Redesigning a nanobody against ribosomal RNA small subunit methyltransferase E

The target is ribosomal RNA small subunit methyltransferase E from Profftella, possibly a single domain of it: MLRFYYPIPFIIGQYLYLPDNIVNHLNVLHIKYRNTIILFNGFGGEYIAKLISIKKKILIKISSFSSSEMELPYTIILIQALPENRKFNLIIEKSVELGVKIIQPITTNRCVQLNNERITKKRIRWKNIIISATEQSGRNILPILAPNISFNNWLISKIFCKRILLSPRGKQKLSHWANNNQYTQKVELLIGPEGGFTEKEENLASKYGVIILSLGRRILRTETASLVALAILNGAWGEM
The binder is a nanobody, numbered sequentially along the chain, and it begins as: EVQLVESGGGLVQAGGSLRLSCVASGIDISISDFAWYRQPPGNERDWVATIYDDWTFYADSVKGRFTVSRDNAKNTLYLQMNSLEPEDTATYYCWDLWLGIWGQGTLVTVSS

Computed backbone of the complex, before any changes:
Amino acid sequence: MLRFYYPIPFIIGQYLYLPDNIVNHLNVLHIKYRNTIILFNGFGGEYIAKLISIKKKILIKISSFSSSEMELPYTIILIQALPENRKFNLIIEKSVELGVKIIQPITTNRCVQLNNERITKKRIRWKNIIISATEQSGRNILPILAPNISFNNWLISKIFCKRILLSPRGKQKLSHWANNNQYTQKVELLIGPEGGFTEKEENLASKYGVIILSLGRRILRTETASLVALAILNGAWGEM
Amino acid sequence: EVQLVESGGGLVQAGGSLRLSCVASGIDISISDFAWYRQPPGNERDWVATIYDDWTFYADSVKGRFTVSRDNAKNTLYLQMNSLEPEDTATYYCWDLWLGIWGQGTLVTVSS
């Protein structure tokens, strides 16, 4: 059943017209007649809607509500150093599927430097990817896309959770750490850009109490590292 | 630090107009989406309007009377409220859909 984000409250029995973005999506999929769709507004739960009229405008009726959710029982915050090209698009899409709660882009020494205009355009794209991945994965709550911050501002922020930096220099594997930390409720997971972190960045992170861990013997690309790290935590903590 | 600060509330006679402002800092509003809510005295917060991409959506109780807009240059969201009724009396809040952040609120009182 097709799922769409539509950020308004719904009332069971309500008739309403779908917005153009959803209409365009339905037209590409050639949906017709008495089909139903799912709507979610990000406030929790989802609504089943009946397609009443399918013309240039699409009229629907809200028929029922379900309060079920697909959220992890713990919070993973992905702190992702901005990678080159369109790699962040893939990271966002797949981290949403893996249940990430917050996506925090950061700028580190070895990142591509972007001006505000470029970041603004990319954030529009990133939002749309989050929406699409949330729709596809069956989640009813959008992950937060936090504003971009510098590595130093991330480090000095006051936070009361475990903070993990993934590096080939980590002496303990993430999987081992996760197995020994089964009751973690909230974790920040820091992934570097293609060039990794500088030694200065890793040393500074250690001074701030960040735990430096590894993902095994081989060097992983940044998009691989982020997804593998999420999968390892979910596997260790019973969600995969 | 990301903050939303509402202003423009006050006392107004029924049939009058007010424009509420929500000034954002620490985030560029052009890359986010927002809603206005209101909390009548002694009641829960009620949805008023949403601005999402280029679309606006309104609660039935305010449709035709209220208009949401944004001014990206001033990093400010607006709620233009016309034909105000005593039932519109509430504290009005703006809310960032992506960050889940509320403003502090601004009180609107509509007298008959």

The site on the target has three parts. One is a proline-rich stretch, Y5 to P9. The second is a helical face that includes T120, I124, K127, I130 and I131. The third is a loop region from I141 to P147. Most of this surface is nonpolar, with positive charge at K127 and at nearby R123.

In the starting model, the nanobody's D33 forms a salt bridge with target K127, and its W98 sits against K127, I130, I131 and L142. Binder residues W47, T50, Y52, F57 and L97 cover the proline-rich stretch, while L99 meets target P147. Everything here is computed: the structures are models, and each verdict comes from a model's score for the interface, not from a binding experiment.

1. The first design carries two mutations in CDR3, L97K and L99R. In the parent sequence, L97 rests on target P7 and L99 on target P147. On this prediction, the pair would make binding far weaker. The model no longer places the complex with any confidence, so there are no new contacts to read. A likely reason is that both mutations put a positive charge where a nonpolar side chain had met a proline.

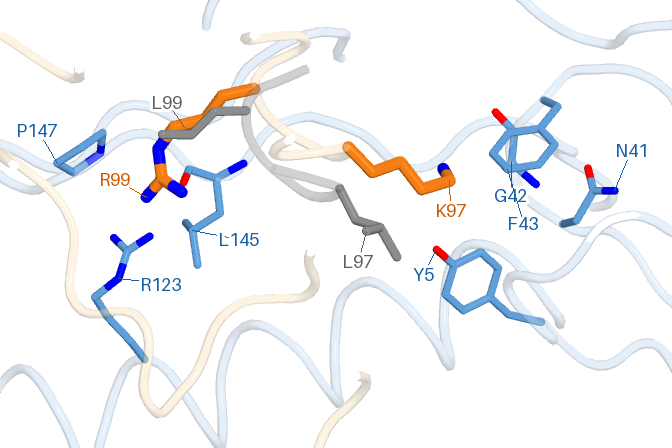
L97K and L99R laid onto the earlier design's pose, with the old side chains in gray, the new ones in orange and target residues, including P147, in blue. Here and below, any dashes link polar atoms that lie close in one sampled model; the description keeps to bonds found in a majority of the models.

2. The next design pairs F57L in CDR2 with L99F in CDR3. F57 touches Y6, I8 and P19 of the target, and L99 touches P147. The short version for F57L with L99F: likely much worse binding. Again the model finds no reliable placement. L57 gives up an aromatic ring and F99 adds bulk, so either change could be responsible; the design cannot separate them.

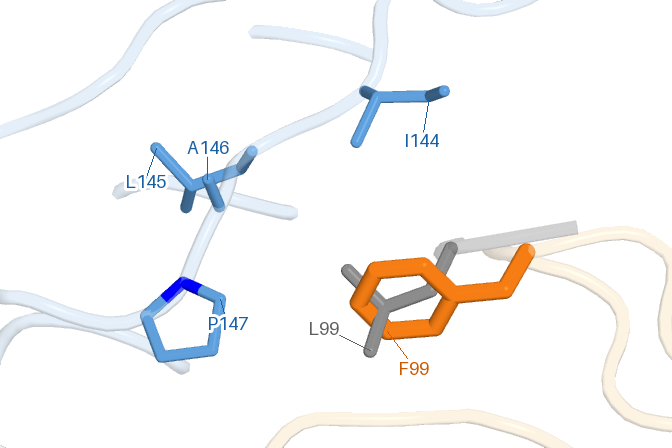
The L99F mutation, drawn with target residues I144, L145, A146 and P147.

3. Here F57H is made alone in the parent sequence, where F57 touches target Y6, I8 and P19. It would seem that F57H leaves predicted affinity for the target higher. H57 hydrogen-bonds to Y6 and still rests on Y6 and I8, though the contact with P19 is gone. Histidine probably suits this spot because it is aromatic yet also polar. The parent sequence now carries H57.

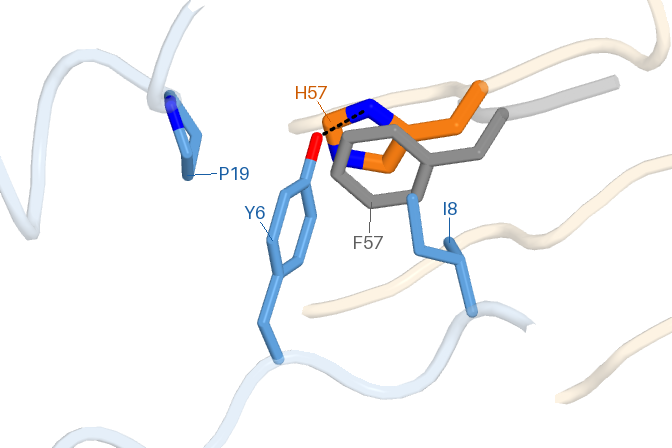
The F57H mutation, drawn with target residues Y6, I8 and P19.

4. T50E changes a CDR2 residue whose side chain hydrogen-bonds to the backbone of target P7. When T50E is introduced into the parent sequence, predicted binding to the target declines sharply, and no dependable pose remains. Glutamate is larger than threonine and negatively charged, which is probably a poor match for the nonpolar surroundings of P7 and I8. T50 stays.

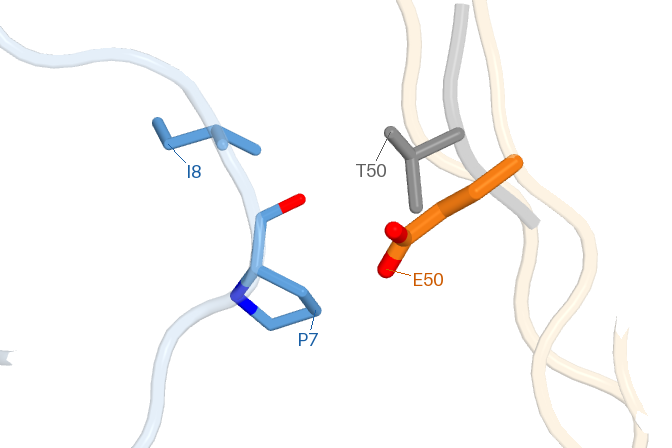
The T50E mutation, drawn with target residues P7 and I8.

5. D33E lengthens an acidic side chain in CDR1. D33 forms the salt bridge with target K127. On this prediction, D33E would make binding far weaker, and the model loses its confident placement. Because the charge is unchanged, the extra length is the likely problem: the space here seems to suit the shorter acid. The parent sequence keeps D33.

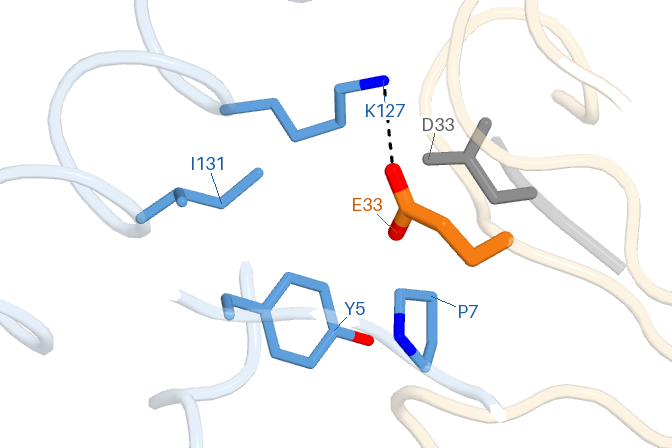
The D33E mutation, drawn with target residues Y5, P7, K127 and I131.

6. This design combines W55N in CDR2 with L97A in CDR3. W55 lies against target D20, and L97 against target P7. The short version for W55N with L97A: likely worse binding. N55 makes no lasting contact, and A97 only grazes Y5 and P7. Elsewhere, D33 gains a hydrogen bond to Y5 and contact with P7, T50 settles on I8, and I31 lets go of T120. The smaller A97 offers less nonpolar surface, which may contribute, but the two mutations are not separated. Neither is kept.

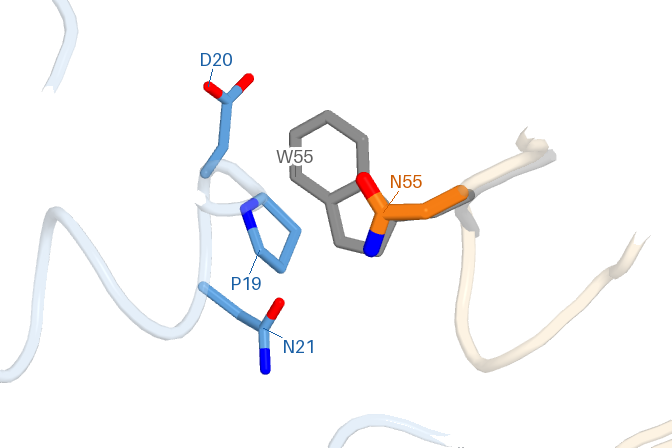
The W55N mutation, drawn with target residues P19, D20 and N21.

7. W55N returns, now paired with I31V in CDR1. I31 touches T120, R123 and I124 of the target; W55 again meets only D20. It would seem that I31V with W55N leaves predicted affinity higher. V31 keeps all three of its neighbors, and its backbone now hydrogen-bonds to K127. N55 has no steady contact, and T50 loses its hydrogen bond to the P7 backbone. Valine is slightly smaller but still nonpolar, which may be why the contacts survive. Credit belongs to the pair, and both mutations enter the parent sequence.

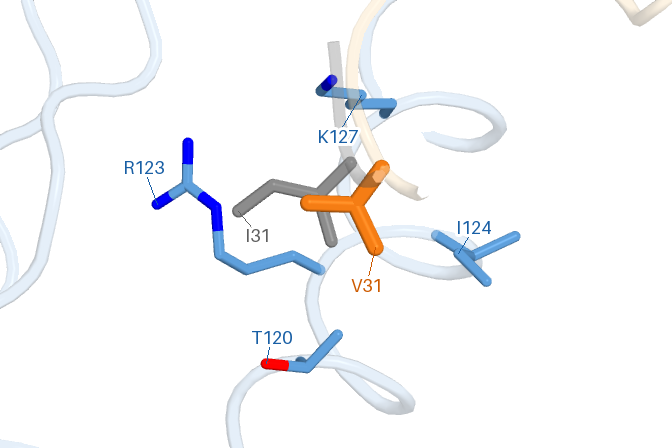
The I31V mutation, drawn with target residues T120, R123, I124 and K127.

8. T50I and L99N come together in this design. T50 now makes only slight contact with target P7 and I8, and L99 rests on P147. When the two are introduced into the parent sequence, predicted binding declines sharply. Yet I50 sits against P7, and N99 hydrogen-bonds to R123 while still touching P147. The binder's V2 also reaches P147, and the backbone of W98 hydrogen-bonds to that of target L145. These contacts do not explain the result, and the parent sequence is unchanged.

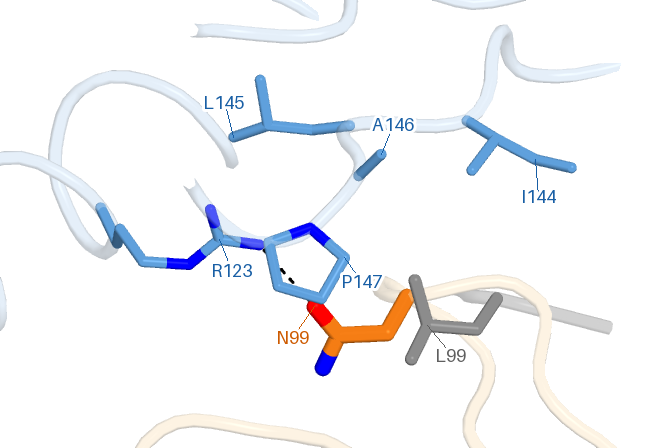
The L99N mutation, drawn with target residues R123, I144, L145, A146 and P147.

9. T50L tests position 50 by itself, starting from the same light contact between T50 and target P7 and I8. On this prediction, T50L would make binding weaker. L50 actually rests more firmly on P7, so the contacts alone do not account for the drop. Leucine's greater bulk is one possible reason. T50 remains.

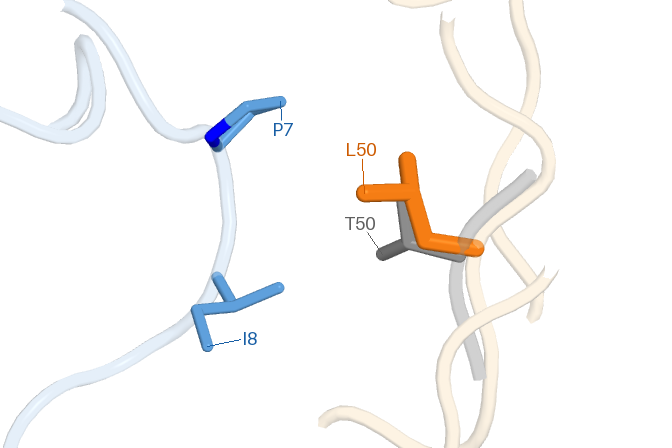
The T50L mutation, drawn with target residues P7 and I8.

10. G26E in CDR1 is combined with H57F, which restores the original residue at position 57. G26 only brushes target P147, while H57 hydrogen-bonds to Y6 and touches Y6 and I8. The short version for G26E with H57F: likely worse binding. E26 still only brushes P147. F57 regains P19 but loses the hydrogen bond to Y6, and T50 again bonds to the P7 backbone. Losing the polar contact at Y6 may matter, though G26E could also contribute. The parent sequence keeps G26 and H57.

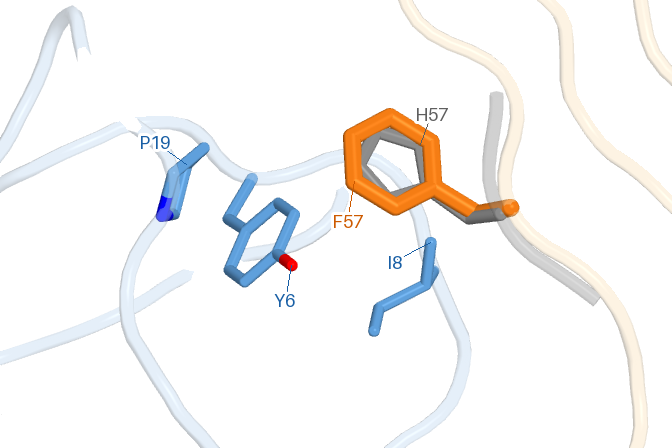
The H57F mutation, drawn with target residues Y6, I8 and P19.

11. This design joins Y52F in CDR2 to L97Q in CDR3. Y52 touches target Y5, P7 and I131, and L97 touches P7. It would seem that Y52F with L97Q leaves predicted affinity lower. F52 keeps the same three neighbors, Q97 adds a hydrogen bond to Y5 while staying on P7, and D28 gains one to T120. Nothing in these contacts explains the loss, and neither mutation is kept.

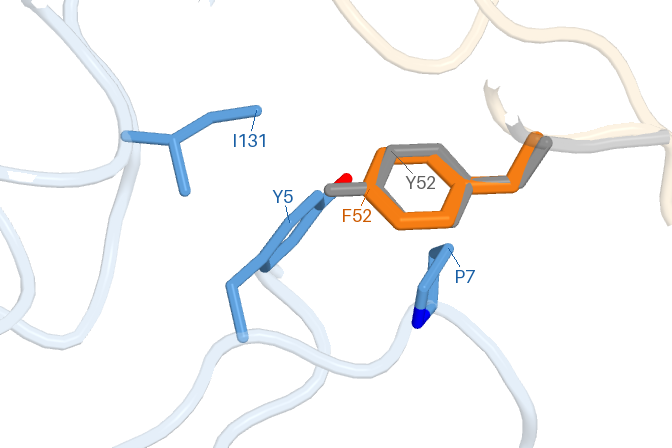
The Y52F mutation, drawn with target residues Y5, P7 and I131.

12. D53N in CDR2 is paired with G100R in CDR3. D53 barely reaches target N21, and G100 has no steady contact. When both are introduced into the parent sequence, predicted binding to the target improves. N53 touches nothing lastingly, but the R100 side chain hydrogen-bonds to the backbone of L142 and lies against I144; T50 also settles on I8. The long, polar arginine probably helps by reaching a surface that glycine could not, although D53N may play a part. Both mutations are carried forward.

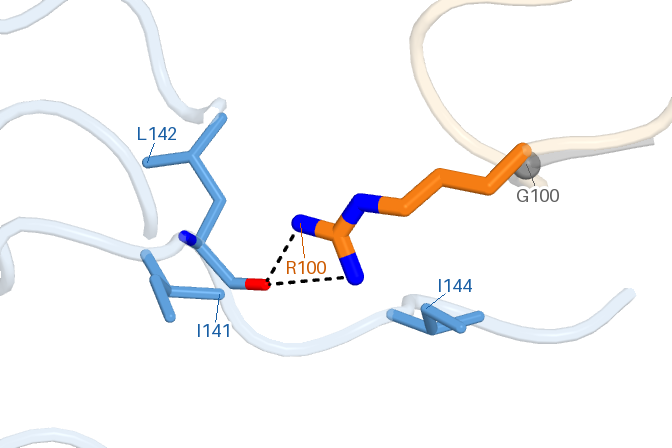
The G100R mutation, drawn with target residues I141, L142 and I144.

13. D28V in CDR1 accompanies Y52N in CDR2. D28 grazes target T120, and Y52 rests on Y5 and P7. On this prediction, D28V with Y52N would make binding weaker. V28 still only grazes T120, while N52 keeps P7 but loses Y5. V31 gains R123, and T50 loses I8. Replacing a large aromatic ring with a small polar side chain may be the cost, but D28V is not ruled out. The parent sequence stands.

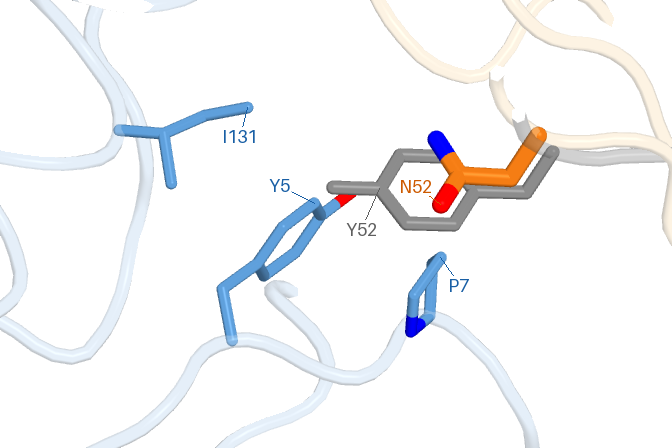
The Y52N mutation, drawn with target residues Y5, P7 and I131.

14. I27F enlarges a CDR1 residue that makes only slight contact with target P147. The short version for I27F: likely no real change in binding. F27 touches P147 just as lightly, which fits a position at the edge of the interface. I27 is retained.

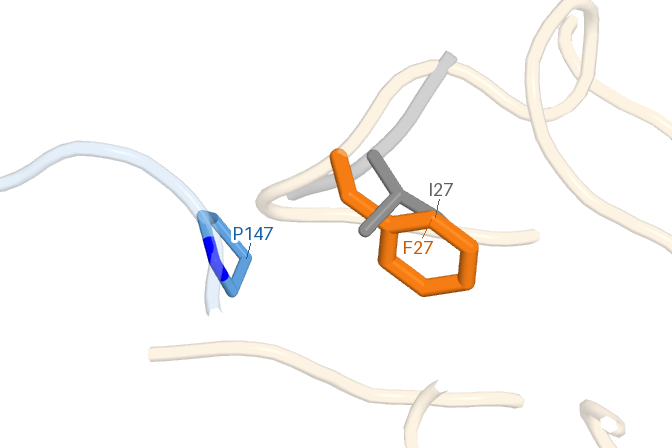
The I27F mutation, drawn with target residue P147.

The best design overall is therefore the parent sequence as design 12 left it, carrying I31V, D53N, W55N, F57H and G100R. Its binding is predicted to be far stronger than that of the starting nanobody, and its modelled interface is confident: EVQLVESGGGLVQAGGSLRLSCVASGIDISVSDFAWYRQPPGNERDWVATIYNDNTHYADSVKGRFTVSRDNAKNTLYLQMNSLEPEDTATYYCWDLWLRIWGQGTLVTVSS

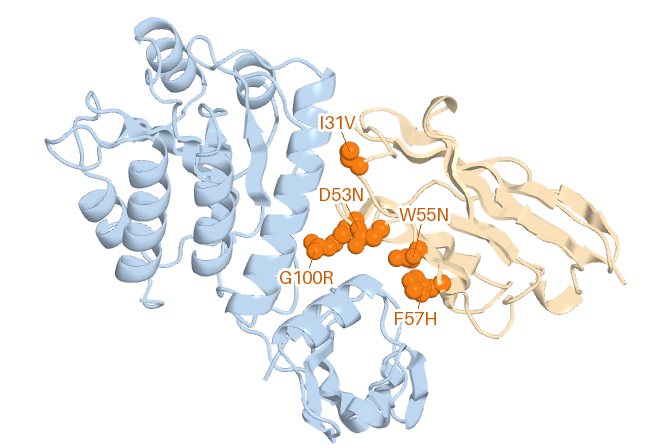
The whole final complex, with the target in pale blue, the binder in pale orange and the side chains that differ from the start as orange spheres.

What does this target want from a binder? Along its proline-rich stretch, the predictions favor a compact, polar T50; the larger E and L each do worse alone, and I does worse alongside L99N. Position 57 favors an aromatic ring that can also hydrogen-bond to target Y6, as histidine does. Y52 looks best left alone, since F and N both lose ground, though each came with a second mutation.

In CDR3, L97 and L99 appear to need their original nonpolar side chains. K, A and Q at 97, and R, F and N at 99, all fare worse, but always in company. W98 covers the helical face and L142 throughout the modelled interface, yet it was never varied, so its importance is inferred only from its contacts. R100 looks useful beside L142 and I144, with the doubt that it arrived with D53N.

Facing target K127, the predictions favor a short acid at D33, and a small nonpolar residue such as V31 nearby, though V31 was tested only with W55N. Positions 53 and 55 can evidently hold asparagine without steady contact, and position 27 tolerates a change in size. The main things to avoid are added bulk at position 50, a longer acid at 33, and charge at 97 and 99.